Interviewer: The target is phospholipase A2 from Anatidae: MNSLLVLALLPADFPPGSSLAGGNLWDLQKMLTKVTGRNAILYYSFYGCYCGLGGRGRPKDATDRCCQLHDTCYDGLLRHGCDAKKQRYRYSWHGGSPTCHRDSWCAQLSCECDRSLGLCLRSSRRSYSKRYRLYPRYRCR

The starting antibody Fv, numbered sequentially along each chain, is: VH: EVQLVESGGGLVQPGGSLRLSCAASGYTFDDDFVHWVRQAPGKGLEWIGGILPDLGLTIFSPKFKGRFTISADTSKNTAYLQMNSLRAEDTAVYYCARLEDYGYLAYWGQGTLVTVSS VL: DIQMTQSPSSLSASVGDRVTITCRASSSVDDLWFHWYQQKPGKAPKLLIYSTDNLQSGVPSRFSGSRSGTDFTLTISSLQPEDFATYYCQQNDESGLRATFGQGTKVEIK

In silico complex, binder last:
Amino acid sequence: MNSLLVLALLPADFPPGSSLAGGNLWDLQKMLTKVTGRNAILYYSFYGCYCGLGGRGRPKDATDRCCQLHDTCYDGLLRHGCDAKKQRYRYSWHGGSPTCHRDSWCAQLSCECDRSLGLCLRSSRRSYSKRYRLYPRYRCR
Amino acid sequence: EVQLVESGGGLVQPGGSLRLSCAASGYTFDDDFVHWVRQAPGKGLEWIGGILPDLGLTIFSPKFKGRFTISADTSKNTAYLQMNSLRAEDTAVYYCARLEDYGYLAYWGQGTLVTVSS
Amino acid sequence: DIQMTQSPSSLSASVGDRVTITCRASSSVDDLWFHWYQQKPGKAPKLLIYSTDNLQSGVPSRFSGSRSGTDFTLTISSLQPEDFATYYCQQNDESGLRATFGQGTKVEIK
């Protein structure tokens, strides 16, 4: 049995309790996988300095800058009382992109942060580099 | 130009083993899953499994878990399908194909025939 | 696991006919993960349509894809001699990695 099979089989594809931030992690990874056409956990969970939880330093490339902007989006919502990391939302798929449903302002804006990330990652696909896929965060200075 | 070429097929007796190769060129082999798909004579397409060469990460259809092994050698841009304890029903053409964004398969090899017979 | 039932298993048609092939998914499947292939004898499968209705480069416009509920449909608006082949649907799971193929539909000359 291949010991790495577990990473590919789960929606989160991680050990229980190790990297999950709450309910919105499921919405985010599902949306990103659909928008980019790539498994978001495998390709974006540990990318560069900003893709994943938290971040600092100079973003490594366009993909990493997308994640930096998304972190800023979430921080802005948090300053206004919206914890986007825990906020569930709904969206529909139209014309190759997500459309966020009308809902509470926190849900709708959390969805828009995630939508913007997905579209940014898709447009940056050409410059995606495997050398940053599992980037050690200590190099982010 | 993206190319995938299978090799290593042939005639093997039941219970035997065979290793197939999928040599890739024209793209960065490490970055994308390579899938194995087989087709028994006169039958449909059947996904076996795949590998992401950079991580050595394999996934399998439940039907093939424990029977087949997939590996890759990134220095040779080659994926492998190791088949053990072969049975007559494993007789098929074996294809490799690159997994594209959105999960479709646009680039296929031409296939290699494996015949399991006494 | 999502299962697919492709129908019909075979059909006979004449040049110029409109041909419709259906794949029914056992549960909800996103449009993005559903694809159609053509395969001629002795050849590898050729992608025709990806993500339900996007025509692959170089594929004639007489091919189209659509969806209604859990039924995905490949349509050939006016069958040509080169279209006599076997057609397969494929979908992926939510991870985007695992693939499943329909059983195939053979299109034969009448």

Designer: Every structure and binding effect described here is a computational prediction, not a measurement.

Interviewer: What happens with heavy-chain Y102→D plus light-chain L32→F?

Designer: The pair is predicted to weaken binding severely. Heavy-chain Y102, in CDR-H3, lies against target T36 and G37 and hydrogen-bonds to the V35 and G37 backbone. Light-chain L32, in CDR-L1, rests on target K34 and W93. The variant has no reliable pose, and neither mutation can be singled out.

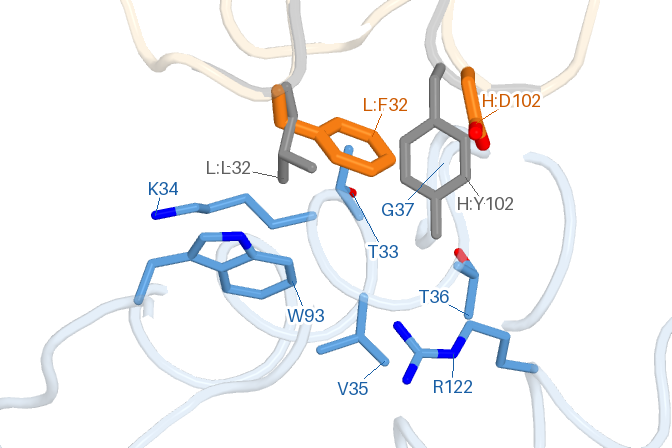
Heavy-chain Y102→D and light-chain L32→F, overlaid on the reference pose near target T33–G37 and W93, with old side chains gray, new ones orange and target residues blue. In every panel, a dashed line is a polar contact in that particular model; some don't hold up in repeat predictions, and the text doesn't count them.

Interviewer: And heavy-chain Y102→R alone?

Designer: The modelled interaction gets weaker. Arginine hydrogen-bonds to the target's K34 backbone but gives up tyrosine's contacts, suggesting that this stretch suits a flat ring. The pose shifts, and although some new contacts form, heavy-chain D30 and D32 lose their salt bridges to target K130 and R125.

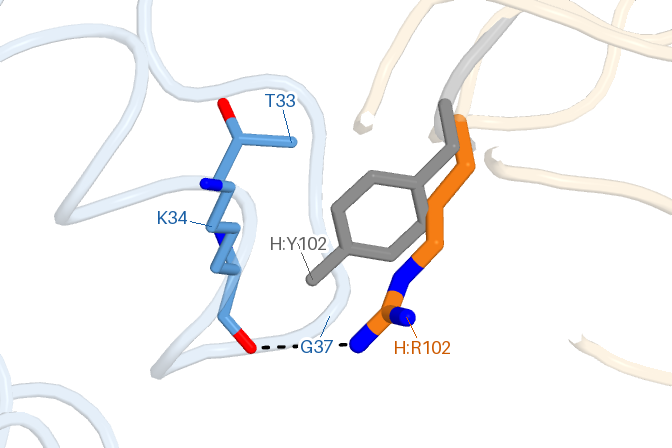
Heavy-chain Y102→R near target T33, K34 and G37, with the reference overlaid on the new pose.

Interviewer: What about light-chain D30→E with L32→F?

Designer: That variant underperforms in silico. Glutamate keeps the salt bridge to target K34, and phenylalanine still meets K34 and W93, but light-chain W33 loses contact with target G37. Either larger side chain could be nudging the loop.

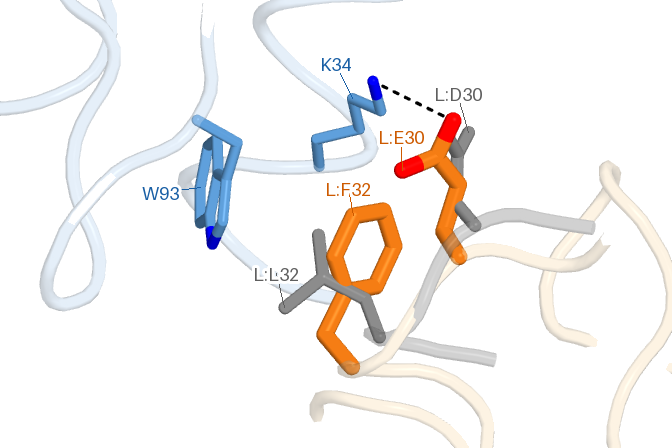
Light-chain D30→E and L32→F beside target K34 and W93.

Interviewer: How does light-chain L32→W fare?

Designer: It is expected to reduce affinity sharply. Tryptophan touches the same target K34 and W93, yet light-chain W33 again comes away from target G37. I infer that bulk at position 32 disturbs its neighbour's fit.

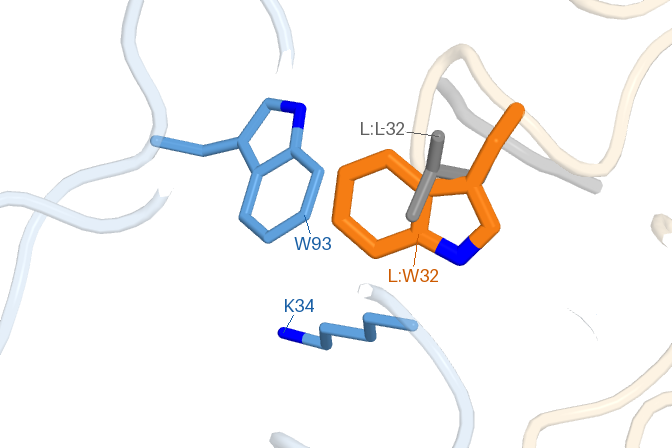
Light-chain L32→W beside target K34 and W93.

Interviewer: Suppose heavy-chain D101→E joins Y102→R?

Designer: Together they are predicted to be very damaging. Heavy-chain D101 normally sits against target G37 and R38 and forms salt bridges with R38 and R125. No trustworthy pose emerges here. Since Y102→R alone costs less, glutamate probably adds harm in this pairing despite keeping the charge.

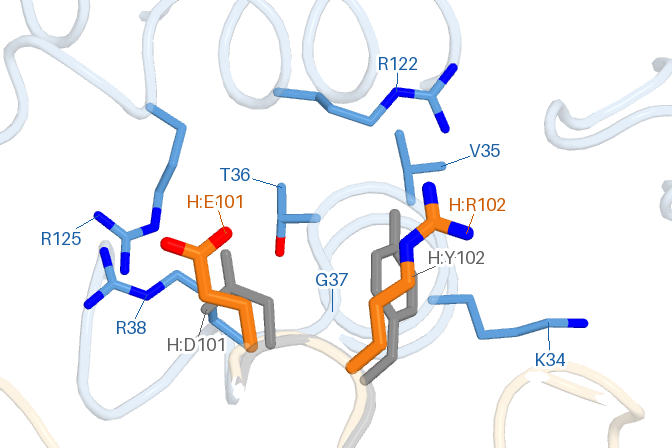
Heavy-chain D101→E and Y102→R, overlaid on the reference pose near target K34–R38 and R125.

Interviewer: And heavy-chain D30→L with D101→Y?

Designer: The modelled interaction gets far weaker, and the antibody cannot be placed with confidence. The pair removes the charges that meet target K130, R38 and R125. That is a plausible cause, though each mutation's share is unknown.

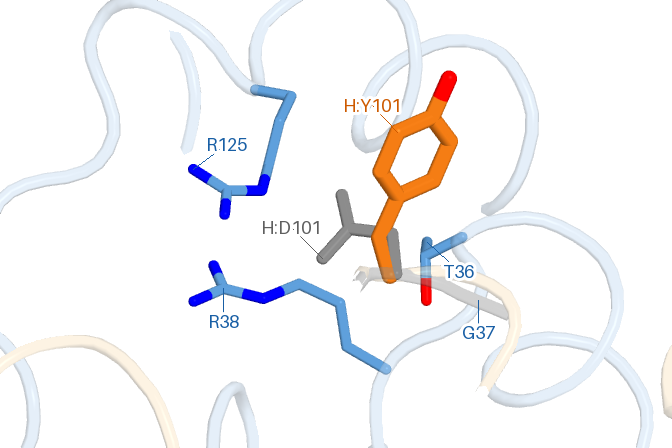
Heavy-chain D101→Y, overlaid on the reference pose near target R38 and R125.

Interviewer: What does heavy-chain D54→A do?

Designer: It is predicted to weaken binding. This CDR-H2 aspartate pairs with target R133, whereas alanine makes no lasting contact. Other heavy-chain contacts with target K130, R125 and R38 also slip, so the salt bridge may steady the wider interface.

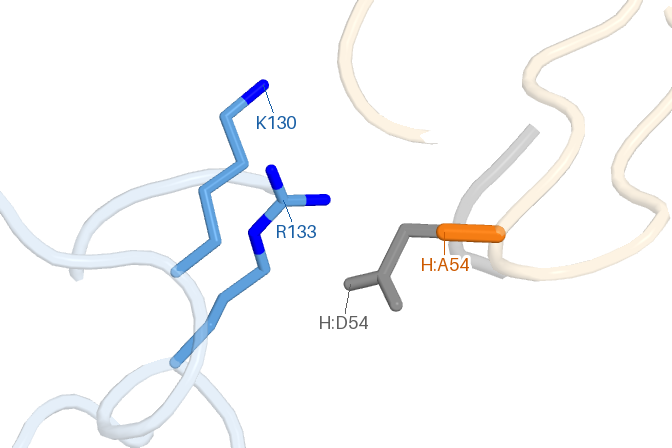
Heavy-chain D54→A near target K130 and R133.

Interviewer: How about light-chain W33→Q?

Designer: A large drop in affinity is expected. This framework tryptophan covers target T33 and G37, and with glutamine the pose becomes uncertain. Glycine leaves the backbone exposed, and a broad ring probably covers it better than a flexible, polar side chain.

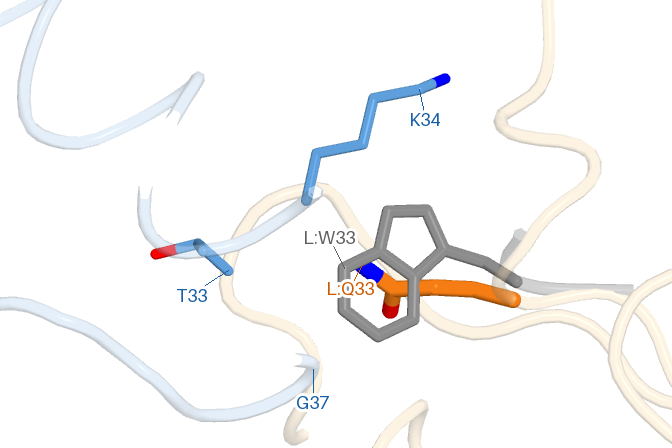
Light-chain W33→Q near target T33, K34 and G37.

Interviewer: And heavy-chain D32→L?

Designer: It is predicted to strengthen binding, and this variant becomes the reference. The CDR-H1 aspartate's salt bridge to target R125 disappears, leucine only grazes target R38, Y43 and R125, and heavy-chain D101 loses contact with target G37. These contacts don't explain the gain, but that salt bridge appears dispensable.

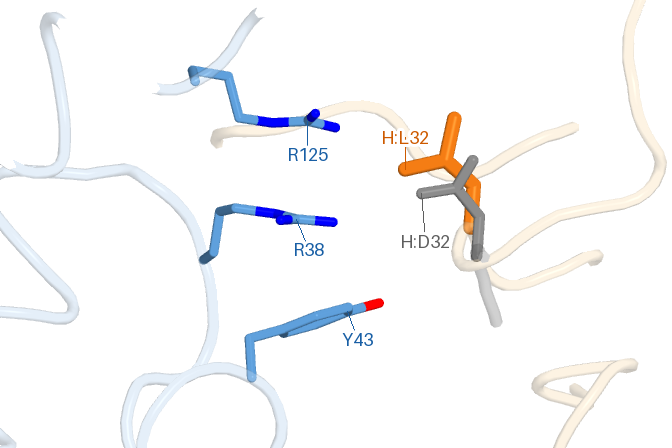
Heavy-chain D32→L near target R38, Y43 and R125.

Interviewer: What comes of heavy-chain G56→N?

Designer: It is predicted to be tolerated, with essentially no change. Neither residue makes steady contact with the target from this CDR-H2 position, and the reference keeps glycine.

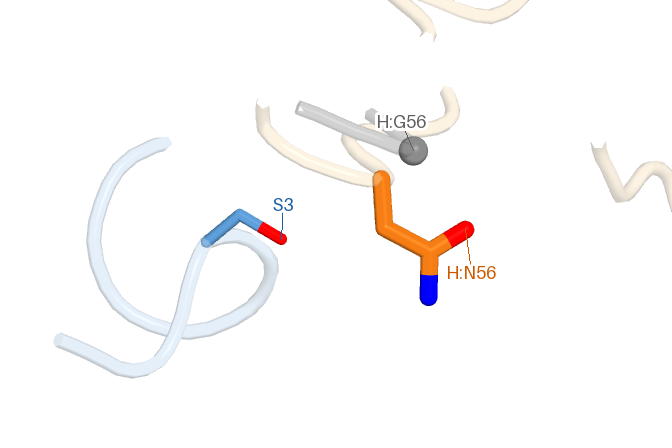
Heavy-chain G56→N with target S3.

Interviewer: What about heavy-chain L32→H with D101→G?

Designer: The variant underperforms badly in silico. Histidine holds no contact, and glycine merely brushes the target around G37, losing both salt bridges to R38 and R125. The pose shifts and several contacts rearrange. I suspect the missing charge, but the mutations aren't separated.

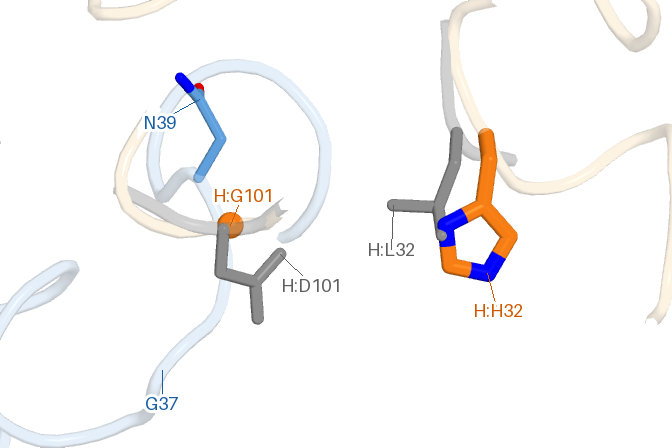
Heavy-chain L32→H and D101→G, with target G37 and N39 drawn and the reference overlaid on the new pose.

Interviewer: And light-chain E94→Y?

Designer: That is expected to reduce affinity. The CDR-L3 glutamate skims target F14, K30 and T33, while tyrosine settles against target W26. The new aromatic contact evidently doesn't pay, perhaps because the negative charge near K30 is gone.

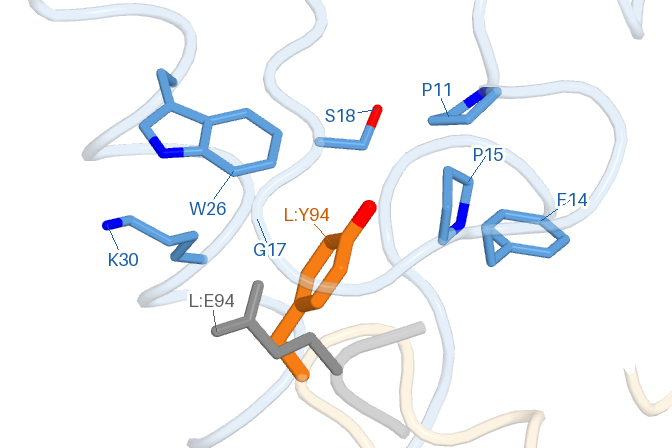
Light-chain E94→Y near target F14, W26 and K30.

Interviewer: How does heavy-chain D54→N compare?

Designer: Predicted binding weakens greatly. Asparagine touches and hydrogen-bonds to target R133, but cannot form aspartate's salt bridge and no longer rests on target K130. New contacts from heavy-chain D31 and D101 don't compensate. As with alanine, the missing charge seems to matter, though the contacts don't explain the larger loss here.

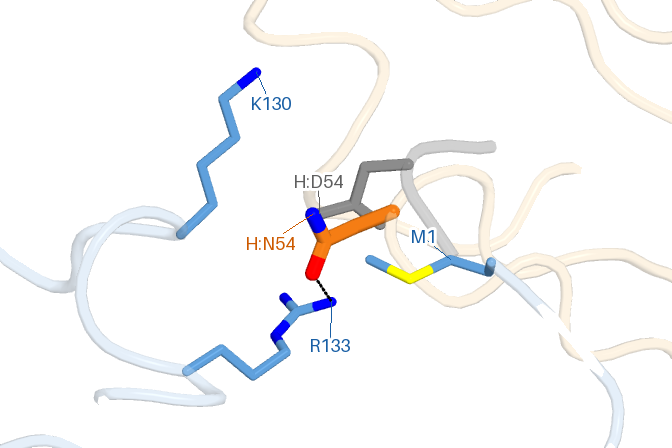
Heavy-chain D54→N near target K130 and R133.

Interviewer: What happens with heavy-chain D101→V plus light-chain W33→H?

Designer: The combination is predicted to be highly damaging and yields no dependable pose. Valine cannot pair with target R38 and R125, and histidine offers less surface to target T33 and G37. Either could be responsible.

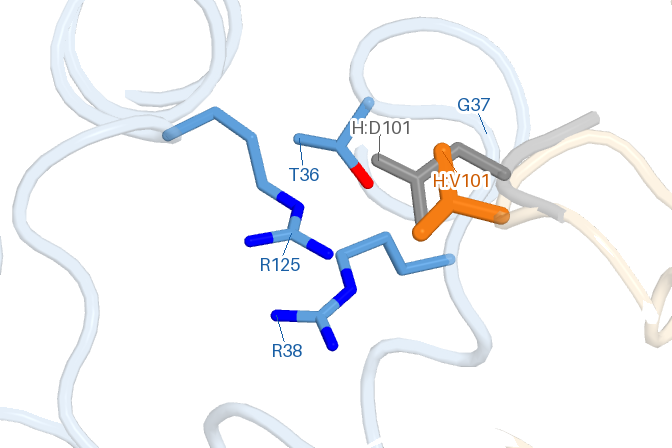
Heavy-chain D101→V, overlaid on the reference pose near target R38 and R125.

Interviewer: And heavy-chain Y102→F with light-chain F34→L?

Designer: This variant outperforms the reference in silico, so both mutations carry forward. Phenylalanine drops the hydrogen bond to target V35 but keeps the packing on T36 and G37 and the backbone bond to G37. Heavy-chain D101 also gains packing against target R125. Light-chain position 34, in the framework, has no steady target contact either way. The hydroxyl looks unnecessary, but neither mutation can take the credit alone.

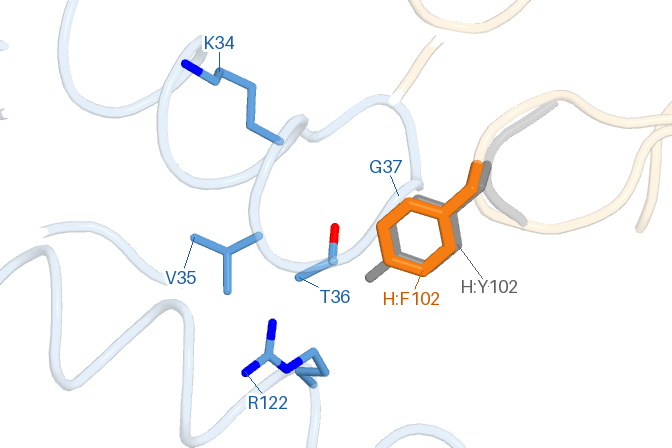
Heavy-chain Y102→F near target V35, T36 and G37.

Interviewer: What does light-chain L32→V do?

Designer: The modelled interaction gets stronger, making this the new reference. Valine still meets target K34 and W93, and heavy-chain F102 now touches target V35 as well. Given the results with larger rings, a compact side chain probably lets its neighbours seat better.

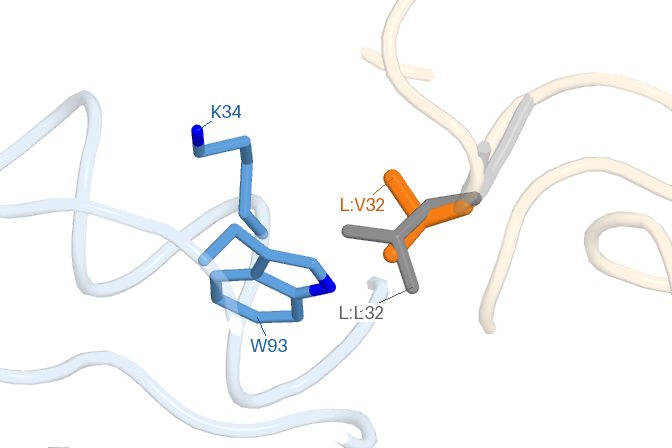
Light-chain L32→V beside target K34 and W93.

Interviewer: And heavy-chain D54→Y with light-chain W33→Q?

Designer: They are predicted to weaken binding drastically, with no credible pose. The variant gives up both the charge facing target R133 and the ring covering target T33, K34 and G37. W33→Q was already very damaging in silico by itself, so tyrosine's part is unclear.

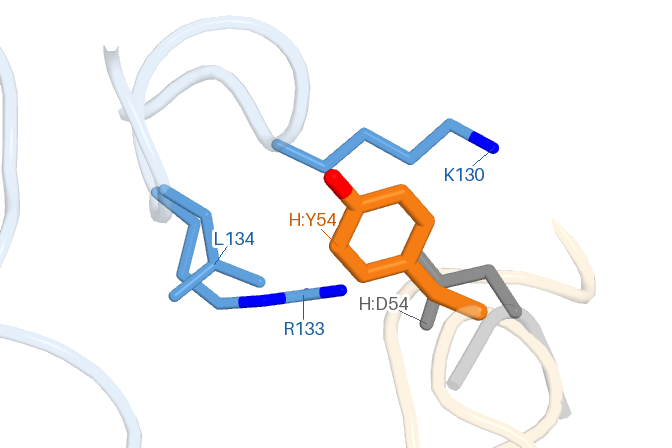
Heavy-chain D54→Y, overlaid on the reference pose near target K130, R133 and L134.

Interviewer: Which design comes out best overall?

Designer: The one carrying heavy-chain D32→L and Y102→F with light-chain L32→V and F34→L. It far outperforms the start in silico, and its interface is predicted with confidence.

Its sequence is: VH: EVQLVESGGGLVQPGGSLRLSCAASGYTFDDLFVHWVRQAPGKGLEWIGGILPDLGLTIFSPKFKGRFTISADTSKNTAYLQMNSLRAEDTAVYYCARLEDFGYLAYWGQGTLVTVSS VL: DIQMTQSPSSLSASVGDRVTITCRASSSVDDVWLHWYQQKPGKAPKLLIYSTDNLQSGVPSRFSGSRSGTDFTLTISSLQPEDFATYYCQQNDESGLRATFGQGTKVEIK

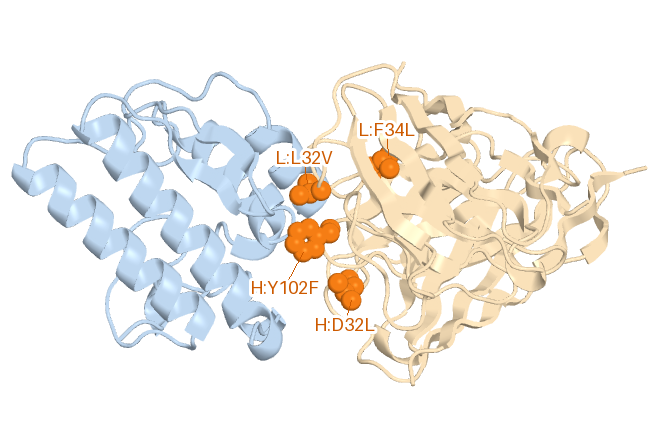
The whole final complex, with the target pale blue, the antibody pale orange and side chains that differ from the start as orange spheres.

Interviewer: So what does this target want from a binder?

Designer: The predictions favor aspartates facing its basic residues: heavy-chain D54 at target R133 and heavy-chain D101 at target R38 and R125, although D101 only ever changes alongside another residue. Heavy-chain D30 and D31 and light-chain D30 add salt bridges. Not every acid is needed, since leucine does better at heavy-chain 32.

They also favor rings over the target's T33–G37 stretch, from light-chain W33 and heavy-chain F102, with a compact hydrophobic residue at light-chain 32 against target K34 and W93. Heavy-chain F33, L52 and L57 surround target L42, and light-chain S95 and L97 meet target N39, though no variant tests those positions.

The predictions argue against neutralizing heavy-chain D54 or D101, enlarging light-chain 32, putting tyrosine at light-chain 94, or trading either ring for a polar or charged side chain.